# Editing a minibinder against a Bacillota N-acetyltransferase

The target was an N-acetyltransferase from Bacillota.

Target sequence: MNIVYEENNKRVAAYDGENLIGESKYNEFNDIWAANHTFVEPEYKGKGIAKQMLVTLVDAARQKGKKIRPICPFIKDQFEKNEGWSDVKYSGR

Starting minibinder: DDKEIADELAKIFKEAKDDEEKVEKMGKIAKKRFGADVEADDGAIVIMAKSRKDFMKIENFVKNSGSKELLELYNQGNIIVASDDASNN

Modelled complex:
């Protein structure tokens, strides 16, 4: 299982070997990453892959000085539960 | 026909008095055309797809409908297409 930040594709991707089995996409507006799409293949659900992709996305945003605007429900829920990501959360105000 | 729908979505976004009116009117169109719900998020309107397949269909519609006005709203982040197709997230 390999989880990779793909800057040119504006996503974090999860691979099983060479097969793409998950992705966490964002749309970029200046310094804001609107995290709008989270997907995991049905056979790979329940293994914590979506959360691992989010950890990778947060790390990437930190390194690039970006803020994440949570849009999809999974990411909203994770940001509400994890106060340690407040430094990268876009608040809208 | 898709252009007419897209132009109507853009018109509602620009002319509605508040987010409640945007959600109500755009929501009816999104439900009918895509089976999707609509919600407001800090000045943006989010079209929430129920699956990855629907997410891709709605994004393709926004990008290829022929409505320059809707595409501009999308490119500005004023209209966002979103989905959550991960069961334990």
């Amino acid at each position: 299982m390999n989880i990779v930040y793909e800057e040119n594709n504006k996503r974090v991707a999860a691979y099983d070997g060479e097969n793409l089995i998950g992705e966490s996409k964002y749309n970029e507006f200046n310094d804001i990453w609107a995290a709008n799409h989270t997907f995991v293949e049905p056979e790979y659900k329940g293994k914590g892959i979506a959360k691992q992709m989010l950890v990778t996305l947060v790390d990437a945003a930190r390194q690039k000085g970006k803020k994440i605007r949570p849009i999809c429900p999974f990411i909203k829920d994770q940001f509400e539960k994890n106060e340690g990501w407040s430094d990268v959360k876009y608040s809208g105000r | 026909d898709d252009k007419e729908i897209a132009d109507e979505l853009a018109k509602i976004f620009k002319e509605a008095k508040d987010d409640e009116e945007k959600v109500e009117k755009m929501g009816k169109i999104a439900k009918k055309r895509f089976g999707a719900d609509v919600e407001a998020d800090d000045g943006a309107i989010v079209i929430m797809a129920k699956s990855r397949k629907d997410f891709m269909k709605i994004e393709n519609f926004v990008k290829n409908s022929g409505s320059k006005e809707l595409l501009e709203l999308y490119n500005q982040g004023n209209i966002i297409v979103a989905s959550d197709d991960a069961s334990n997230n």

All structures and binding effects described here were predicted from computer models, not measured.

Trial 1. Changing the binder's Arg52 to His strengthened the modelled interaction. From the third helix, arginine had formed a salt bridge with the target's Glu23 and rested against its His37 and Phe39. Histidine gave up the salt bridge, stayed against both rings and added a hydrogen bond to His37. A compact polar ring may suit this aromatic patch better than a long, flexible, charged chain. The edited design became the baseline.

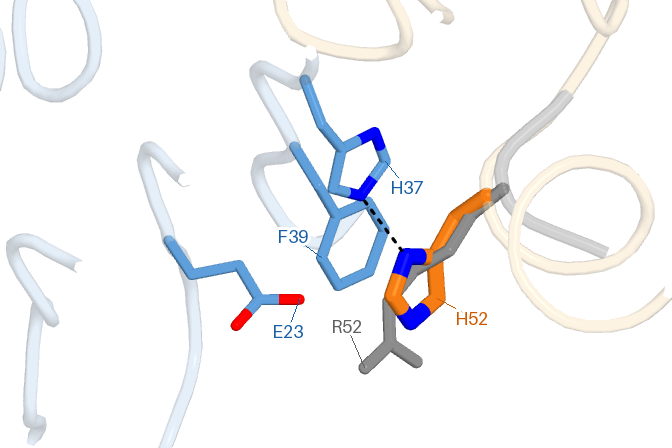
Arg52 to His beside the target's Glu23, His37 and Phe39, with the old side chain in gray, the new one in orange and target residues in blue. Throughout, dashed lines are the polar contacts of just the one model drawn; the text counts only contacts that most of the models share.

Trial 2. Phe55 to Leu, in the same binder helix, gave a much poorer predicted binder. Phenylalanine had lain against the target's Lys25 and His37, whereas leucine reached only His37. Elsewhere, the binder's Ser83 lost a backbone hydrogen bond to the target's Thr38, and its Asp84 drew away from the target's Cys72. The broad ring probably helped seat the binder in a way the smaller leucine could not. Phe55 stayed.

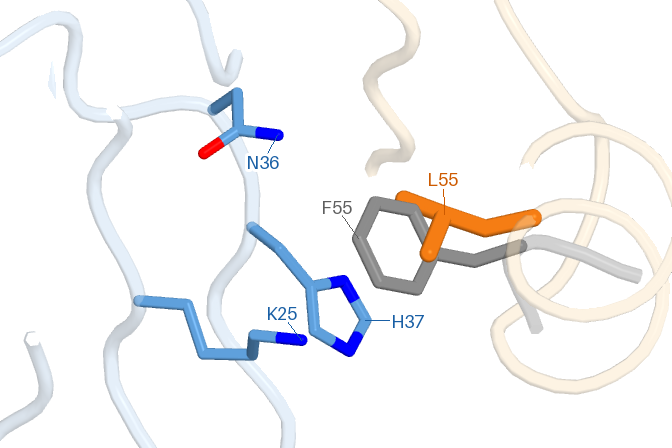
Phe55 to Leu, with the target's Lys25, Asn36 and His37.

Trial 3. Ala40 to Pro and Ile80 to Phe were together expected to enhance affinity. Position 40, in the binder's first strand, made no lasting contact with the target in either form. In the third strand, Ile80 had met only the target's Ile71, but phenylalanine extended to Phe29, Ala34 and Arg69 as well. The binder's Asp84 lost its contact with the target's Cys72. Fuller coverage of a largely nonpolar patch is a plausible explanation, although the proline's share could not be separated. Both edits entered the baseline.

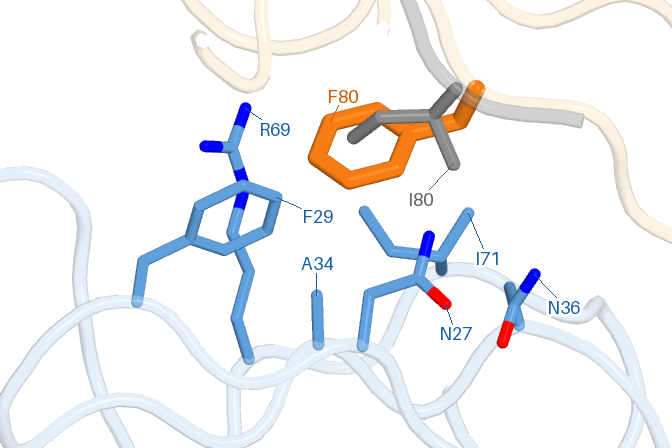
Ile80 to Phe among the target's Phe29, Ala34, Arg69 and Ile71.

Trial 4. Ser87 to Gly left the modelled interaction about the same. This residue, in the loop at the binder's end, only grazed the target's Lys45 before and after the edit, so its hydroxyl apparently contributed little. The baseline kept serine.

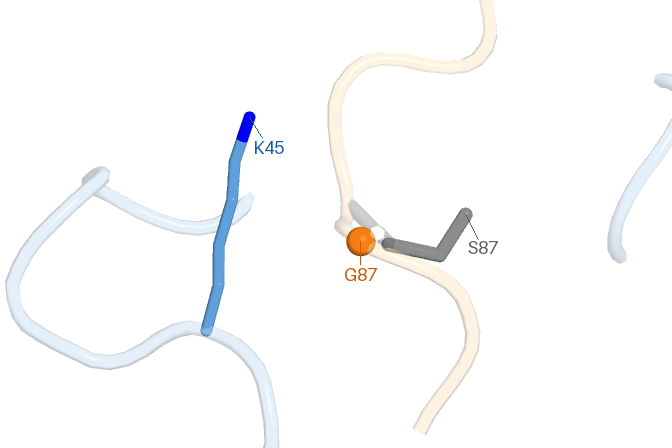
Ser87 to Gly near the target's Lys45.

Trial 5. Asp37 to Thr with Ala86 to Ser produced a better predicted binder. Position 37, in the binder's first strand, had no persistent target contact with either side chain. In the terminal loop, Ala86 had touched the target's Thr38, Phe39 and Val40, while serine retained only Thr38. The contacts did not explain the gain, and neither edit could be credited alone. The pair was carried forward into the baseline.

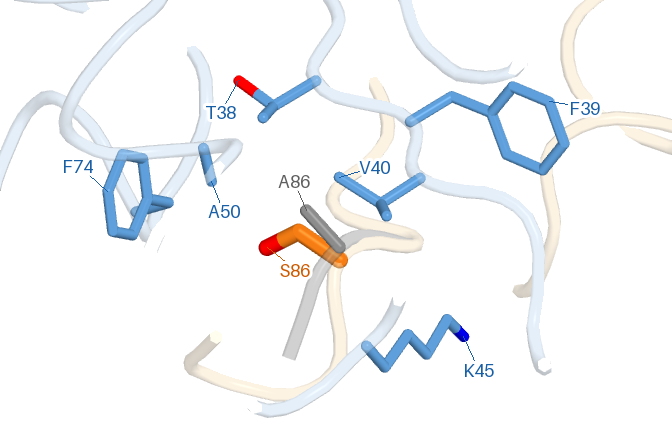
Ala86 to Ser, with target residues including Thr38, Phe39 and Val40.

Trial 6. Glu4 to Lys and Met56 to Glu made no clear difference to predicted affinity. Position 4, in the binder's first helix, stayed clear of the target. Met56, in the third helix, had also lacked a regular partner, but glutamate brought a negative charge near the target's Glu23. Like charges repel, though water may have screened these enough to hide any cost. Neither edit was kept.

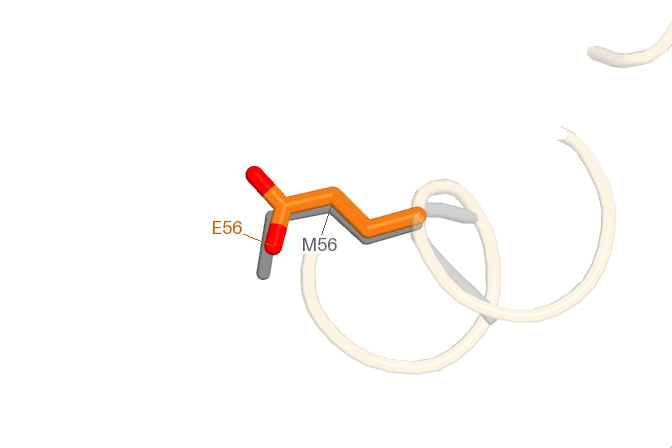
Met56 to Glu, with no target residue close enough to be drawn.

Trial 7. Lys14 to Leu and Asn64 to Lys were predicted to be harmless as a pair. They lay in the binder's first and third helices, and neither position engaged the target before or after. Moving a positive charge between such sites presumably mattered little to the interface. The baseline was unchanged.

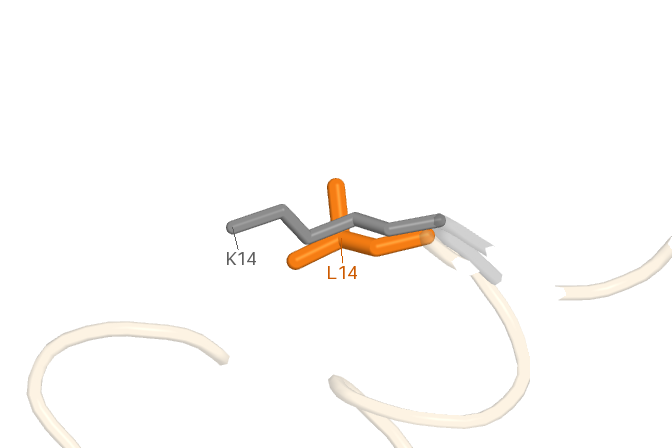
Lys14 to Leu, with no target residue within drawing range.

Trial 8. With Gly77 to Ala and Asp84 to Leu, the modelled interaction became far weaker. In a binder loop, Gly77 had brushed the target's Phe29 and Arg69, and alanine sat more firmly against Phe29. Asp84, in the third strand, had nestled against the target's Pro73 and Phe74 and hydrogen-bonded to the Phe74 backbone. Leucine merely skimmed Pro73.

The binder's Ser83 and Asp85 also lost their backbone hydrogen bonds to the target's Thr38, and Asp85 left the target's Phe39. Removing a polar anchor may have loosened this whole stretch, though the alanine could have contributed too. Both edits were discarded.

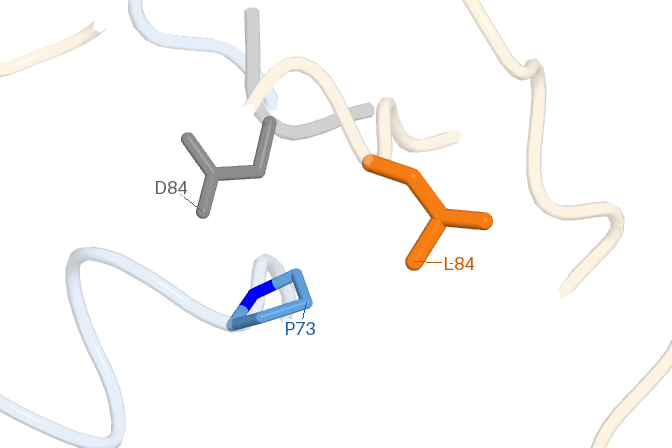
Asp84 to Leu near the target's Pro73, with the old binder superimposed on the new pose.

Trial 9. Met56 to Glu, this time with Tyr74 to Val, gave neither a better nor a poorer predicted binder. Glu56 again approached the like charge of the target's Glu23. In the binder's fourth helix, Tyr74 had lightly touched the target's Asn27 and Phe29, and valine kept only a faint contact with Phe29. A salt bridge appeared between the binder's Glu59 and the target's Lys25. These changes were either minor or offset one another, and the baseline stood.

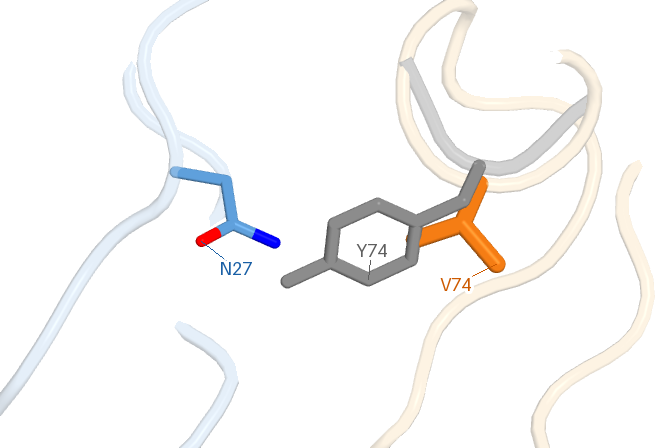
Tyr74 to Val near the target's Asn27.

Trial 10. Combining Asn64 to Lys with Ser87 to Gly had no appreciable effect on the modelled interaction. The binder's position 64 remained out of contact, and position 87 still just reached the target's Lys45. This agreed with trials 4 and 7, and neither edit was adopted.

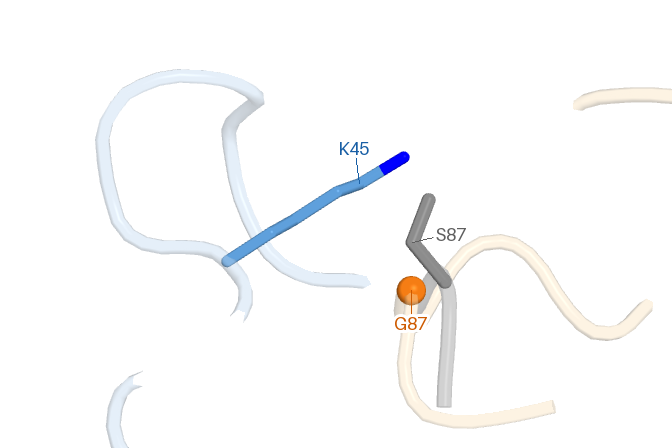
Ser87 to Gly, shown with the target's Lys45.

Trial 11. Ser87 to Gly, repeated alone, was again predicted to be harmless. Glycine preserved the same glancing contact with the target's Lys45, suggesting that this part of the binder's tail did not need a side chain. With nothing gained, serine remained.

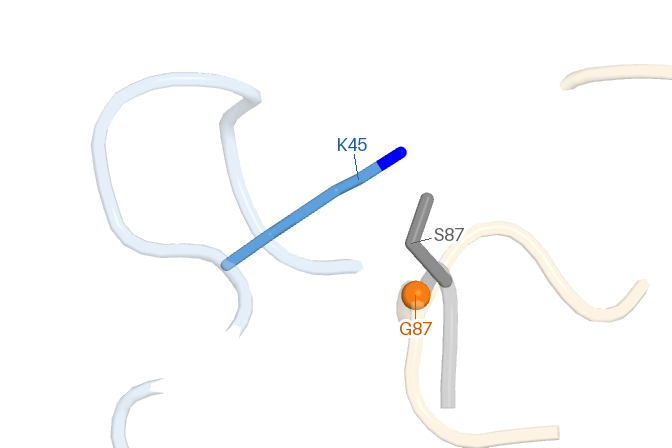
The Ser87 to Gly edit and the target's Lys45.

Trial 12. Ala44 to Val together with Phe80 to Tyr was expected to reduce affinity. In the binder's second strand, valine pressed against the target's Arg69, which alanine had only grazed. Tyr80 kept the contacts with the target's Phe29, Ala34 and Ile71 but lost Arg69. The binder's Asp41 also lost its salt bridge to that arginine, while its Asp42 gained a backbone hydrogen bond to it. The added bulk of either edit may have disturbed a favorable arrangement around Arg69. Both were dropped.

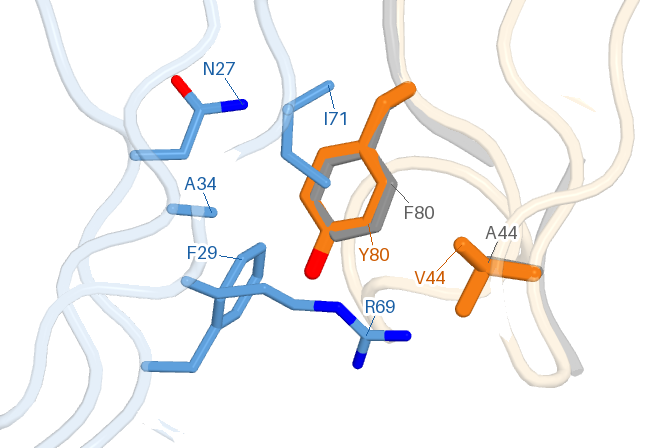
Phe80 to Tyr and Ala44 to Val, with the target's Phe29, Ala34, Arg69 and Ile71.

Trial 13. Asp84 to Ile, on its own, weakened the modelled interaction. Isoleucine lay against the target's Pro73 but lost both the contact with Phe74 and the hydrogen bond to its backbone. As in trial 8, the binder's Ser83 and Asp85 stopped pairing with the target's Thr38, and Asp85 came away from the target's Phe39. A new salt bridge from the binder's Glu59 to the target's Lys25 did not compensate.

Aspartate can accept a hydrogen bond from a backbone amide, which the side chains of leucine and isoleucine cannot. That ability probably helped hold the binder's strand in place, and Asp84 was retained.

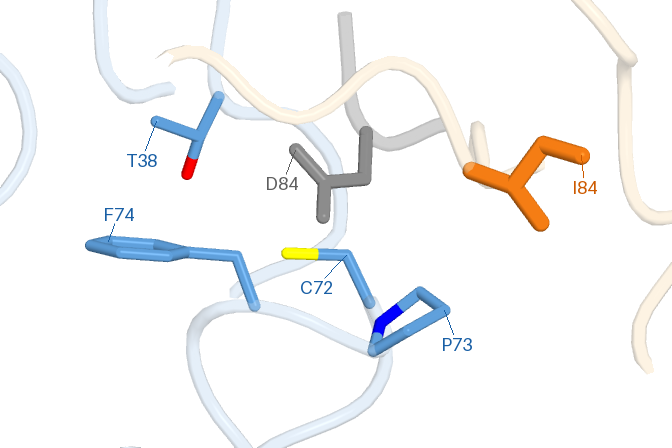
Asp84 to Ile beside the target's Thr38, Cys72, Pro73 and Phe74.

Trial 14. Glu39 to Phe and Phe80 to Gln yielded a markedly poorer predicted binder. Position 39, in the binder's first strand, went from brushing the target's Lys76 to brushing both Lys76 and Ile71. Gln80 lost the target's Phe29 and made only light contact with Ala34, Arg69 and Ile71. The binder's Asp42 gained a contact with the target's Arg93. Polar, flexible glutamine was probably a poor substitute for a ring on this patch, although removing a negative charge near Lys76 may also have mattered. Neither edit was carried forward.

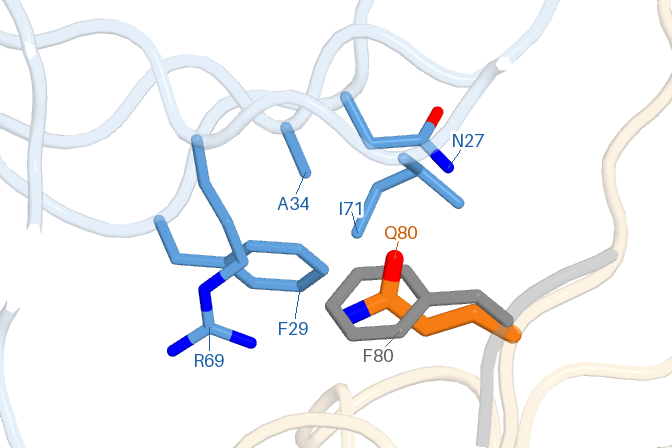
Phe80 to Gln, with the target's Phe29, Ala34, Arg69 and Ile71.

Trial 15. Tyr74 to Val alone left predicted affinity essentially unchanged. As in trial 9, the binder lost a marginal contact with the target's Asn27 and kept one with Phe29. Unlike the ring at position 55, this one seemed dispensable, but the baseline kept it because valine offered no advantage.

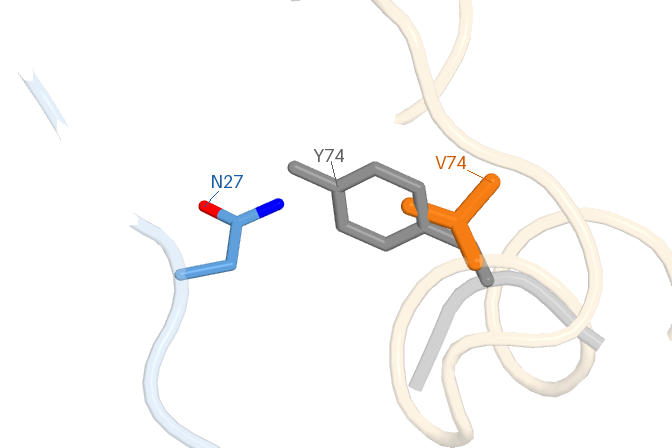
Tyr74 to Val, shown with the target's Asn27.

Trial 16. The edit Glu72 to Ser was predicted to be neutral for binding. Neither side chain made sustained contact with the target from this site in the binder's fourth helix, so the lost charge probably had little bearing on the interface. The edit was not kept.

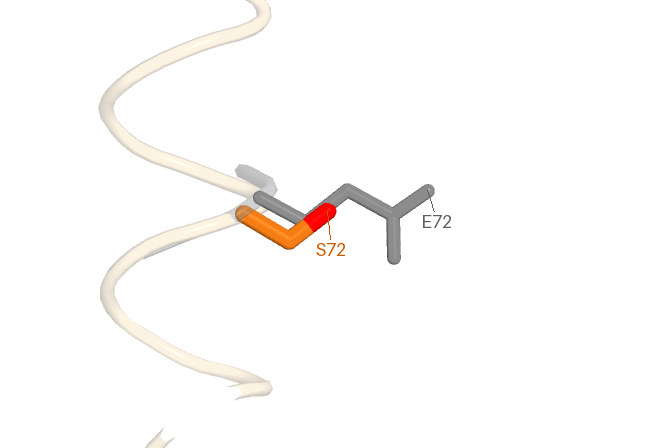
Glu72 to Ser, with no target residue near enough to appear.

Trial 17. Phe55 to Trp and Asp85 to Val were jointly predicted to be harmful. Tryptophan preserved the contacts with the target's Lys25 and His37. Asp85, in the binder's third strand, had made backbone hydrogen bonds with the target's Thr38 and Val40, lain against Phe39 and formed a salt bridge with Lys45. Valine replaced all this with simple packing against the target's Thr38 and Phe74.

The binder's Ser83 also lost its backbone bond to Thr38, and its Asp84 let go of Phe74. These losses pointed toward the valine, but tryptophan was not tested separately. The baseline took neither edit.

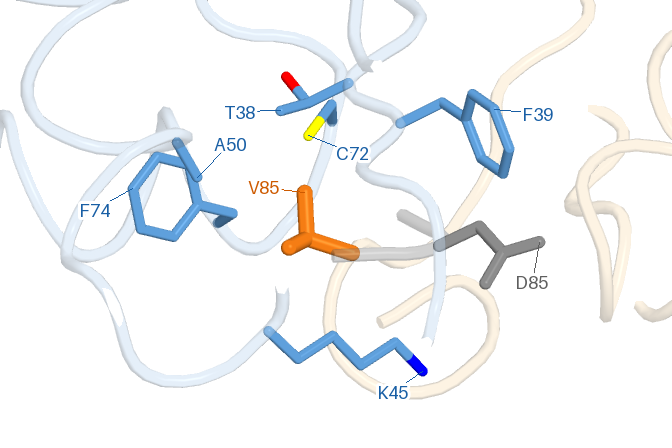
Asp85 to Val among target residues including Thr38, Phe39, Lys45 and Phe74.

Trial 18. Val81 to His with Asn89 to Asp was expected to reduce affinity sharply. In the binder's third strand, His81 kept the backbone hydrogen bond that valine had made to the target's Asn36. Position 89, at the chain's end, had no stable target contact in either form. The binder even gained contacts, from Phe55 to the target's Asn36 and from Glu59 to its Lys25. The contacts therefore did not account for the loss. Histidine might have fitted the binder's own fold less well than valine, but that was untested. Both edits were rejected.

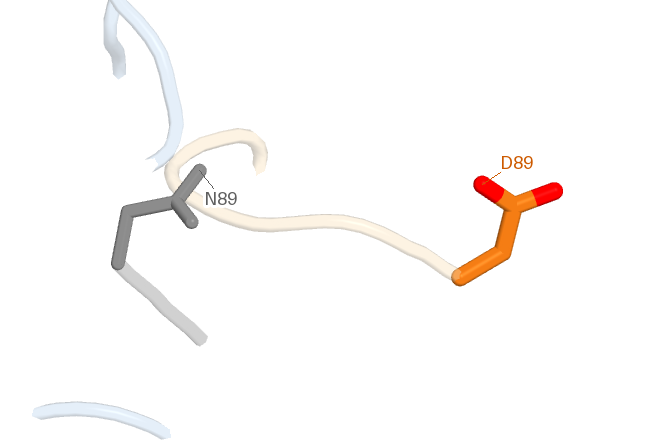
Asn89 to Asp, with the old binder superimposed on the new pose and no target residue close enough to be drawn.

Trial 19. After Tyr74 to Ile and Asp85 to Tyr, the modelled interaction was weaker. The binder's Ile74 only skimmed the target's Phe29, much as valine had. Tyr85 spread over the target's Thr38, Phe39, Val40, Ala50 and Phe74, but the backbone hydrogen bonds at this position and the Lys45 salt bridge disappeared. As in trial 17, the binder's Ser83 lost its bond to Thr38 and its Asp84 released Phe74. Wider packing apparently could not replace the polar network around Asp85. The baseline was left as it was.

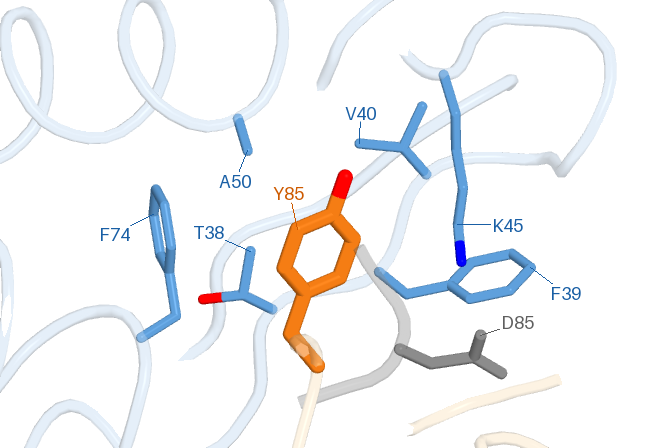
Asp85 to Tyr, with the target's Thr38, Phe39, Val40, Lys45, Ala50 and Phe74.

The best design overall was the baseline from trial 5, carrying Asp37 to Thr, Ala40 to Pro, Arg52 to His, Ile80 to Phe and Ala86 to Ser. It was a far better predicted binder than the starting design, and its interface was modelled with confidence.

Final sequence: DDKEIADELAKIFKEAKDDEEKVEKMGKIAKKRFGATVEPDDGAIVIMAKSHKDFMKIENFVKNSGSKELLELYNQGNIFVASDDSSNN

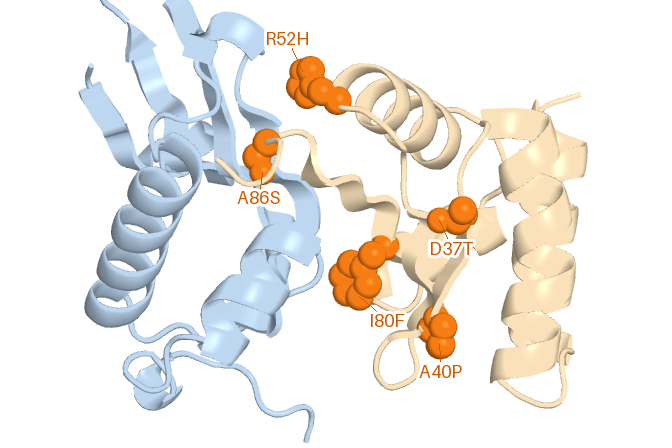
The whole final complex, with the target in pale blue, the binder in pale orange and side chains that differ from the start as orange spheres.

For this target, the predictions favored a binder strand, from Val81 to Asp85, whose backbone hydrogen-bonded along the target's Asn36, Thr38 and Val40. They favored aspartate at 84, bonding to the target's Phe74 backbone, and at 85, pairing with its Lys45. On the binder's first strand, Asp41 supplied salt bridges to the target's Arg69 and Lys76, while the binder's Val46 and Met48 covered the target's Ile71 and Pro73. None of these last three residues was varied.

Around the paired strand, the predictions favored rings: histidine at 52 against the target's His37 and Phe39, phenylalanine at 55 against its Lys25 and His37, and phenylalanine at 80 over its Phe29, Ala34, Arg69 and Ile71. The evidence for position 80 came only from paired edits. Binder positions 4, 14, 56, 64, 72, 74 and 87 appeared tolerant of the changes tried.

The predictions argued most directly against leucine at 55 and isoleucine at 84. Paired edits also cautioned against leucine at 84, valine or tyrosine at 85, glutamine or tyrosine at 80, histidine at 81 and crowding the target's Arg69. Above all, they favored preserving the strand pairing and its aspartates over exchanging them for more hydrophobic contact.